# Varying a minibinder against polyamine-modulated factor 1

The target was polyamine-modulated factor 1.

Target sequence: MEAEAVPSTSGVSSGSEQPGAAETPGRLLIFNTLVDKFLEGLVDAGSYQRFARCYKKFYKLQPELTRGIYDQFVAQLHSSIKAEIQEIKEEGNLEALLDSLDKMEKEATTETEIPW

Starting binder sequence: MSRRELLRRLERAVERAVEREWGLLPPPADGASLGAVRRARDRSIRRMVREARRAIRSIVRELAQ

This is the structural model for those sequences.
């Protein structure tokens, strides 16, 4: 059974309310979900309306150029952060690390099941 | 730290970085060079990427605990 156990590191975060270990998402899935939400949040926070307010005087005088600067900035920022996420994943062999931690917790839960 | 709490921390870091860096971009003035604007934008992007990297690495540390 591929149960995704709650983290079993002692004491502090023993997830007393997470008994459904079999349905607990793995660390890699959580990471991917968080970075996907990060990219969504970037688009939301970096709206043109917010940018135009910061550049209000210039926006009134040259709206087409202001839009062009915005479009290039957001596109370059999004691409750069996406590349950075990939670099973080590869730099530490993150997928293997997170999968290994999930496996160790699963094995520890199974092996230390003492009916005390 | 919960998944929801990690997401909120990342979202706040994004919002702060975006608003800070947009306030630092020099507005093009009459006669301002497009090259100067482009260079300021590149510097802003590098700073924002460093902030994002720091926040994402913090999430990796939390997941590795």
């Amino acid at each position: 059974m591929e149960a995704e156990a709650v983290p079993s590191t002692s004491g502090v975060s023993s997830g007393s309310e997470q008994p459904g270990a079999a349905e607990t998402p793995g660390r890699l899935l959580i990471f991917n979900t968080l970075v996907d939400k990060f990219l969504e949040g970037l688009v939301d926070a970096g709206s043109y309306q917010r940018f135009a307010r910061c550049y209000k005087k210039f926006y009134k005088l040259q709206p087409e150029l202001t839009r062009g600067i915005y479009d290039q900035f957001v596109a370059q920022l999004h691409s750069s952060i996406k590349a950075e996420i990939q670099e973080i994943k590869e730099e530490g062999n993150l997928e293997a690390l997170l999968d290994s931690l999930d496996k160790m917790e699963k094995e520890a839960t199974t092996e230390t099941e003492i009916p005390w | 730290m919960s998944r929801r709490e990690l997401l909120r921390r990342l979202e706040r870091a994004v919002e702060r970085a975006v608003e800070r860096e947009w306030g630092l971009l020099p507005p093009p003035a009459d006669g301002a060079s497009l090259g100067a604007v482009r260079r300021a934008r590149d510097r802003s992007i590098r700073r924002m990427v460093r902030e994002a990297r720091r926040a994402i690495r913090s999430i990796v540390r939390e997941l590795a605990q």

All structures and binding changes described here were computed predictions, not laboratory measurements.

## Isoleucine 56 to leucine, leucine 63 to glycine

The starting binder served as the first reference. On its second helix, Ile56 contacted the target's Phe31, Val35, Ile85 and Ile88, while Leu63 met Ile30 and Phe31 and made a backbone hydrogen bond to Arg27. With both changed, predicted affinity decreased sharply. The binder sat differently, and the new residues only grazed the target. Lost hydrophobic packing was the likely cause, though neither change could be singled out.

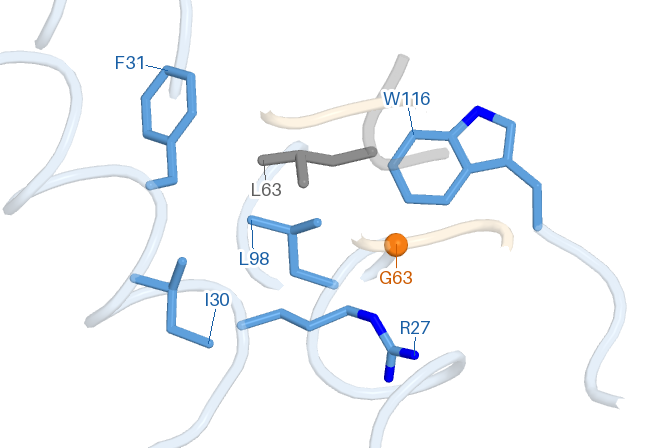
Leucine 63 to glycine, with the old side chain gray, the new residue orange and target residues, including Arg27, Ile30 and Phe31, blue. Throughout, dashed lines are the polar contacts of just the one model drawn; the discussion ignores those that don't recur across predictions.

## Leucine 7 to phenylalanine

Leu7, on the binder's first helix, lay against the target's Leu34 and Lys37. Phenylalanine left predicted affinity about the same and was not kept. It rested on Lys37 alone, and its extra bulk apparently offered nothing.

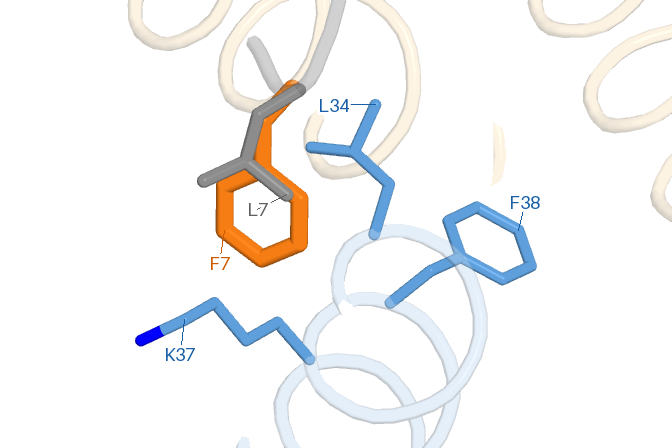
Leucine 7 to phenylalanine beside target Leu34, Lys37 and Phe38.

## Leucine 7 to phenylalanine, arginine 41 to lysine

This trial paired the same phenylalanine with a change at second-helix Arg41, which hydrogen-bonded to the target's Gln72 and leaned on Phe73. Predicted binding hardly moved, and the reference stayed. Phe7 touched target Leu34 and Lys37, while Lys41 retained Phe73 and bonded to Gln76, plausibly an even trade.

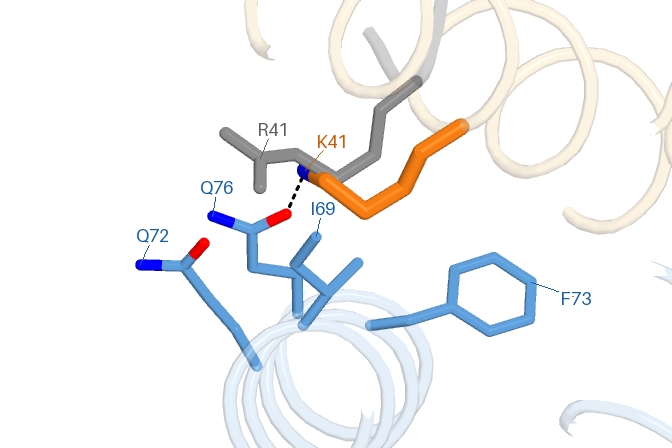
Arginine 41 to lysine near target Gln72, Phe73 and Gln76.

## Leucine 7 to glutamine

Next, a polar side chain replaced the leucine beside the target's Leu34 and Lys37. Predicted affinity increased, and this design became the reference. Gln7 only brushed Leu34, so its contacts did not explain the gain. Perhaps this position was exposed enough to suit a side chain that interacts well with water.

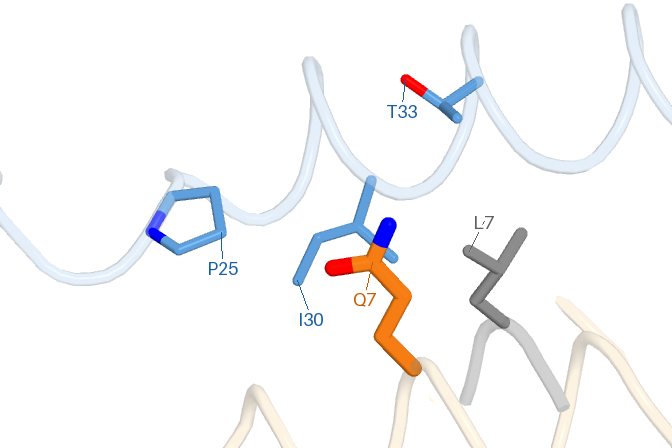
Leucine 7 to glutamine near target Pro25, Ile30 and Thr33, with the old binder overlaid on the new pose.

## Arginine 3 to leucine

Arg3, early in the binder's first helix, touched the target's Ile30. Leucine was predicted to impair binding and was dropped. It contacted target Leu34 instead, a hydrophobic pairing that may not have compensated for losing a long, charged side chain.

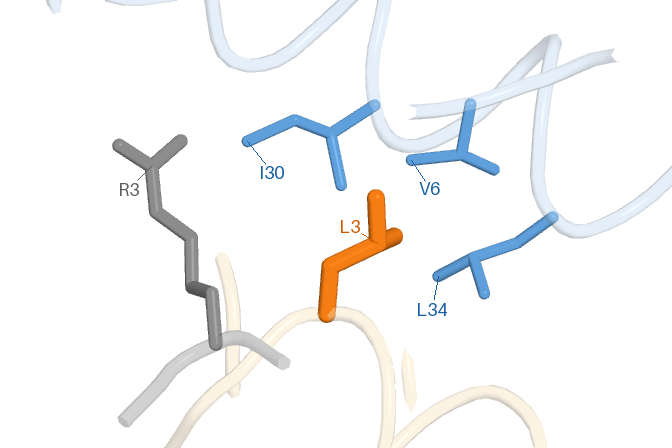
Arginine 3 to leucine near target Ile30 and Leu34, with the old binder overlaid on the new pose.

## Arginine 57 to methionine

On the binder's second helix, Arg57 formed a salt bridge with the target's Glu91. Methionine was predicted to stabilize the complex and joined Gln7 in the reference. Met57 settled against target Ile88, as did the binder's Arg53. Covering that hydrophobic side chain may have been worth more than the charge pair.

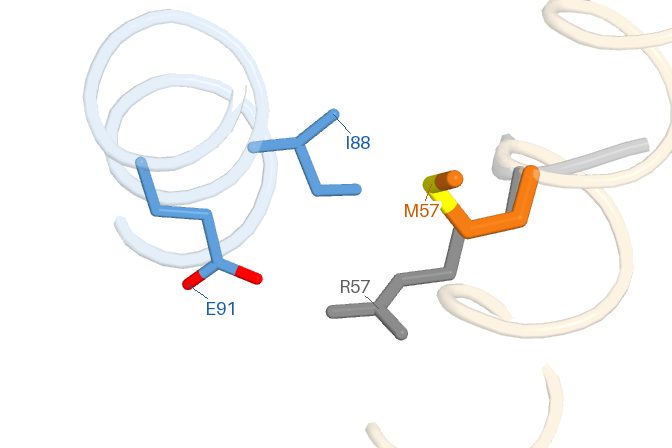
Arginine 57 to methionine beside target Ile88 and Glu91.

## Arginine 41 to lysine

In this reference, Arg41 hydrogen-bonded to the target's Gln72 and Gln76 and lay against Phe73. Lysine made little difference to predicted affinity, so arginine stayed. Lys41 preserved the Phe73 and Gln76 contacts, suggesting that either long, positive side chain could serve.

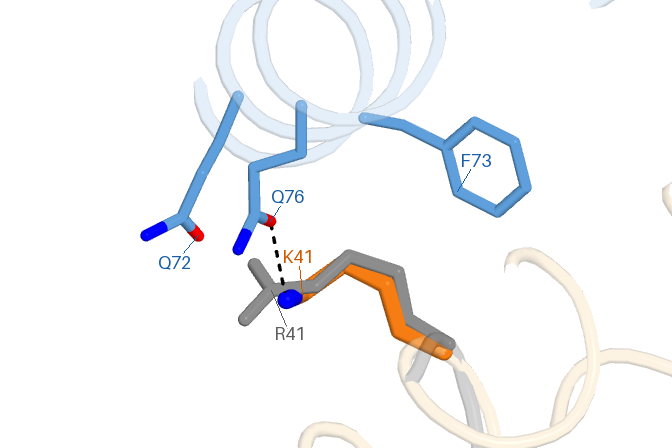
Arginine 41 to lysine with target Gln72, Phe73 and Gln76.

## Arginine 53 to isoleucine

Arg53, on the second helix, stretched across the target's Ile88 and formed salt bridges with Glu84 and Glu91. Isoleucine caused a large decrease in predicted affinity and was rejected. It still touched Glu84 and Ile88 but could not pair with the acidic groups, which probably accounted for the loss.

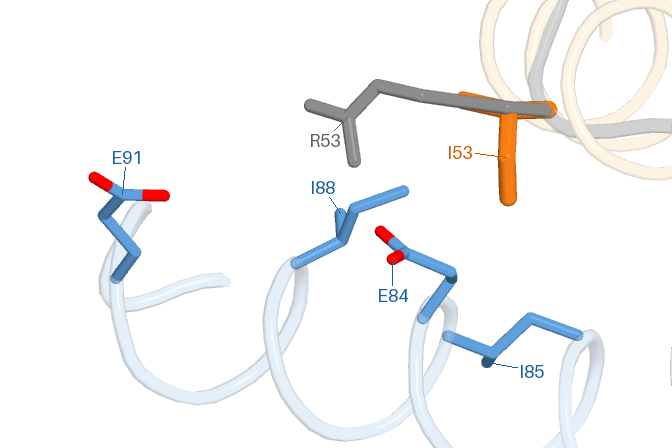
Arginine 53 to isoleucine among target Glu84, Ile88 and Glu91.

## Arginine 41 to tyrosine, leucine 63 to tryptophan

Aromatic residues replaced Arg41, which met the target's Gln72, Phe73 and Gln76, and Leu63, which met Arg27 and Phe31. The pair was predicted to destabilize the complex severely, and the reference stood. The binder's placement was too uncertain to read contacts from, so the cause remained unclear.

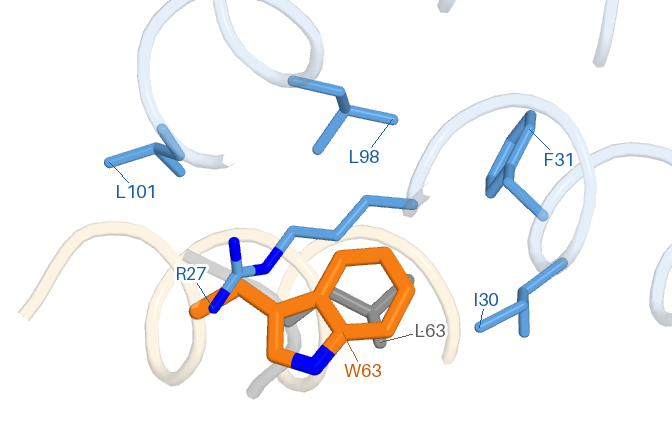
Leucine 63 to tryptophan with target Arg27, Ile30 and Phe31.

## Leucine 25 to phenylalanine, arginine 53 to asparagine

Leu25, in the binder's loop, touched the target's Tyr55 and Phe73, while Arg53 paired with Glu84 and Glu91. Together the changes were predicted to impair binding, and neither was kept. Phe25 met target Phe51 and Tyr55, and Asn53 hydrogen-bonded to Glu84. The missing salt bridges were again a plausible cause, although the loop change could also have contributed.

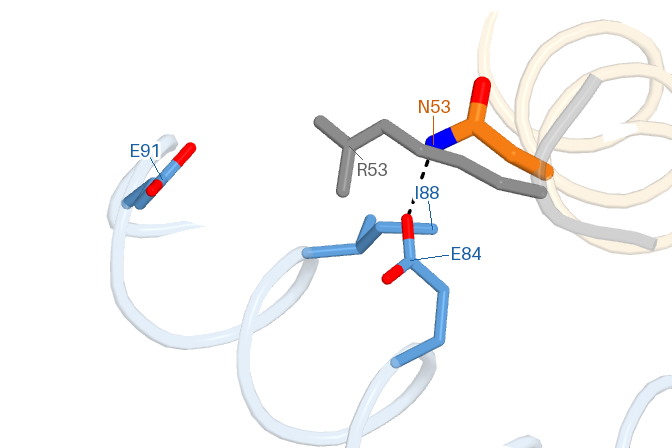
Arginine 53 to asparagine near target Glu84, Ile88 and Glu91.

## Leucine 25 to valine

This trial shortened the loop residue lying against the target's Tyr55 and Phe73. Predicted affinity decreased, so leucine remained. Val25 made a backbone hydrogen bond to Tyr55 but seemed too short to nestle among the aromatic rings.

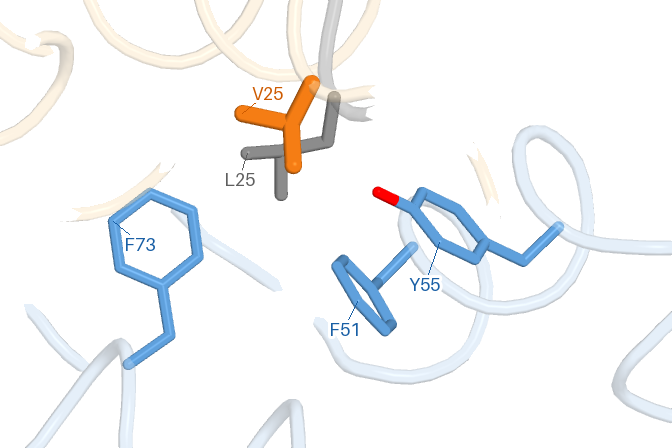
Leucine 25 to valine beside target Phe51, Tyr55 and Phe73.

## Glutamine 7 to methionine, valine 14 to arginine

On the first helix, Gln7 skimmed the target's Leu34 and Lys37, and Val14 sat against Phe38, Leu42 and Ala45. The combination was predicted to destabilize the complex and was set aside. Met7 pressed against Leu34 and Lys37, and Arg14 against Phe38, Gly41 and Leu42. A charge on that hydrophobic patch may have been costly, but Arg14 was never tried alone.

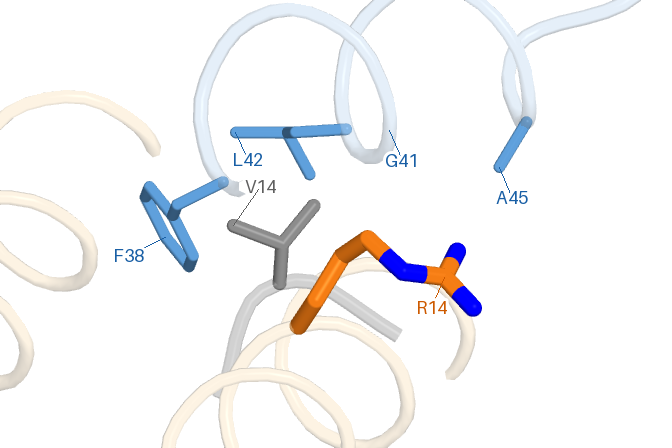
Valine 14 to arginine near target Phe38, Gly41 and Leu42, with the old binder overlaid on the new pose.

## Glutamine 7 to methionine

Here only Gln7 changed, from its position in light contact with the target's Leu34 and Lys37. Predicted affinity decreased, and glutamine stayed. Methionine made fuller contact with those residues, yet like leucine it ranked below glutamine. That supported the idea that polarity mattered more than packing at this position.

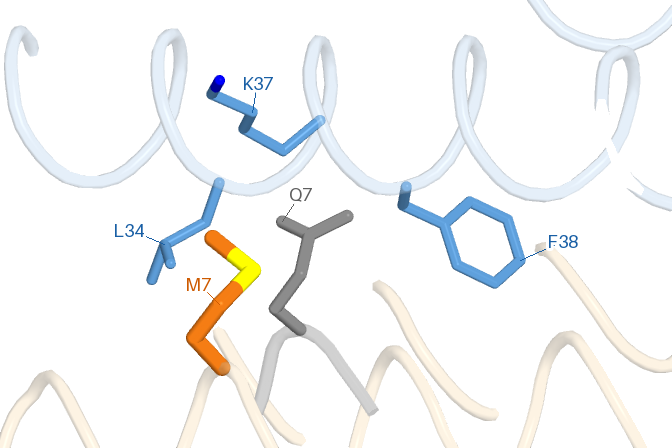
Glutamine 7 to methionine beside target Leu34, Lys37 and Phe38.

## Isoleucine 45 to threonine

Ile45, midway along the second helix, rested on the target's Phe73, Gln76 and Leu77. Threonine was predicted to impair binding and was not retained. It kept Gln76 and Leu77 but lost Phe73, suggesting that a smaller, more polar side chain covered this surface poorly.

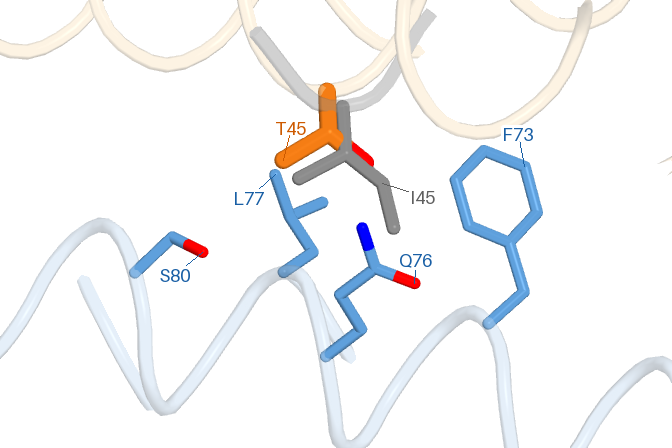
Isoleucine 45 to threonine among target Phe73, Gln76 and Leu77.

## Tryptophan 22 to isoleucine

Near the end of the first helix, Trp22 spanned the target's Gly46, Arg50, Phe51, Cys54, Tyr70 and Phe73. With isoleucine, predicted affinity decreased, leaving the reference unchanged. Of those contacts only Phe51 and Phe73 survived, presumably because isoleucine lacked the reach of tryptophan's broad ring system.

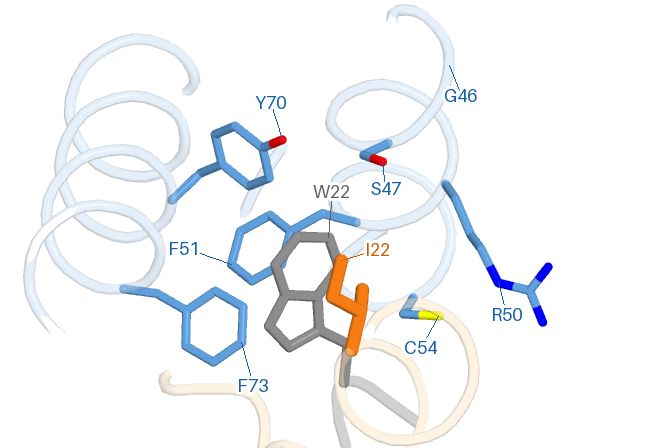
Tryptophan 22 to isoleucine with target Arg50, Phe51, Tyr70 and Phe73.

## Glutamate 19 to aspartate, methionine 48 to phenylalanine

First-helix Glu19 formed a salt bridge with the target's Arg50, and second-helix Met48 touched Phe73 and Leu77. These changes were predicted to destabilize the complex and were discarded. Asp19 kept the bridge, while Phe48 traded target Phe73 for Leu42. A rigid ring may have fitted less well than flexible methionine, though the shorter acid could have mattered too.

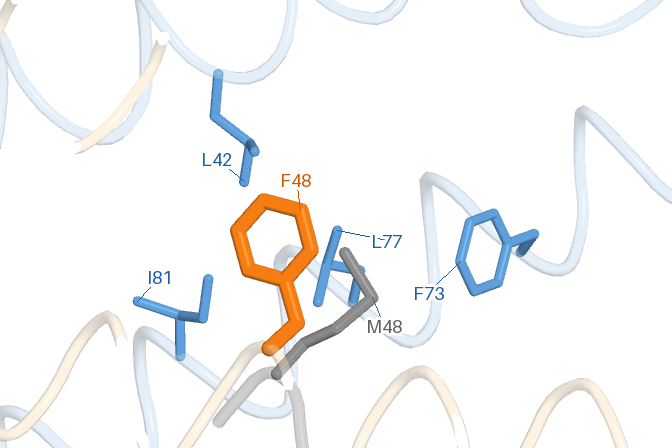
Methionine 48 to phenylalanine among target Leu42, Phe73 and Leu77.

## Proline 26 to glutamate, valine 37 to alanine

The backbone of loop residue Pro26 hydrogen-bonded to the target's Tyr55, and second-helix Val37 touched Ile69. Predicted affinity increased greatly, and both changes entered the reference.

Glu26 only grazed target Cys54 and Tyr55, while Ala37 met Phe58. The whole binder shifted, bringing its Arg3 against target Thr24 and into a hydrogen bond with the Pro25 backbone, though also near the like-charged Arg27. Some first-helix contacts with target Leu34, Phe38 and Leu42 were lost. A freer loop, a smaller residue at 37, or both may have let the binder settle differently.

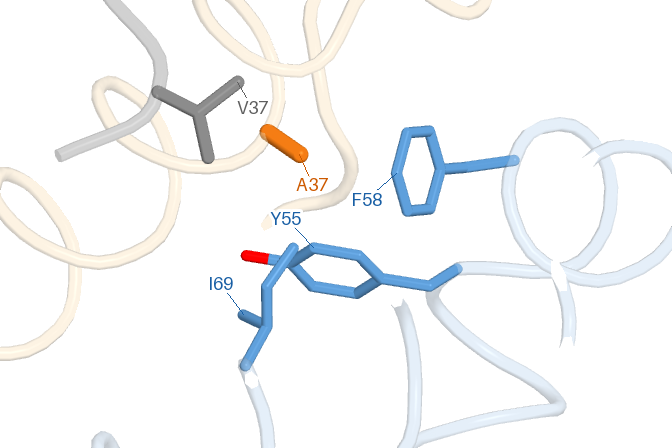
Valine 37 to alanine near target Tyr55, Phe58 and Ile69.

## Glycine 23 to glutamate, serine 33 to phenylalanine

Gly23, at the end of the first helix, had no consistent target contact, and loop residue Ser33 lightly touched the target's Phe58. The pair was predicted to impair binding severely and was not adopted. Glu23 just reached target Cys54, Phe33 found no lasting partner, and the binder's Arg3 lost its contacts with target Thr24 and Pro25. The changes may have reshaped the loop and disturbed the shifted pose.

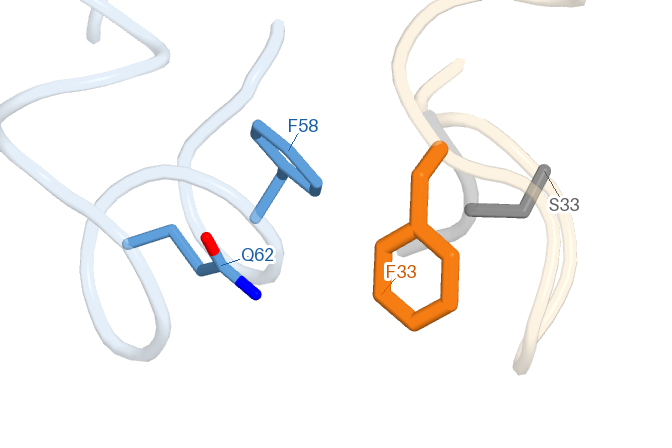
Serine 33 to phenylalanine with target Phe58 and Gln62.

## The resulting design

The best design carried glutamine 7, glutamate 26, alanine 37 and methionine 57. Its predicted binding was far better than the starting binder's, and its interface was modelled with confidence.

Final binder sequence: MSRRELQRRLERAVERAVEREWGLLEPPADGASLGAARRARDRSIRRMVREARRAIMSIVRELAQ

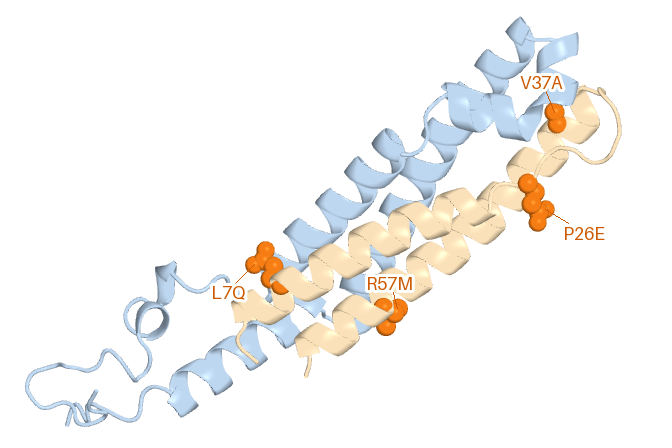
The final complex, with the target pale blue, the binder pale orange and side chains that differ from the start as orange spheres.

## What this target wants from a binder

The predictions favored hydrophobic coverage of the target's helices. Around target Phe51, Tyr55, Phe73 and Leu77, that meant a broad aromatic at binder position 22, leucine at 25 and isoleucine at 45. Smaller replacements at each were predicted to impair binding. The binder's Val14, Met48, Ile56 and Leu63 extended this surface toward target Phe31 and Phe38, although they were changed only alongside other positions, so their individual needs were less certain.

Charge was favored selectively. Binder position 53 did best as arginine, reaching target Glu84 and Glu91, whereas nearby 57 did better as methionine against Ile88. Position 41 accepted arginine or lysine, position 3 preferred arginine to leucine, and position 7 preferred polar glutamine. Glutamate 26 and alanine 37 were favored as a pair, in a shifted pose where the other preferences were not retested.

The predictions argued against shrinking the central hydrophobic residues, removing the charge at 53, or combining glutamate 23 with phenylalanine 33. Closer contact alone was a poor guide: methionine at 7 touched the target more fully than glutamine, yet lowered predicted affinity.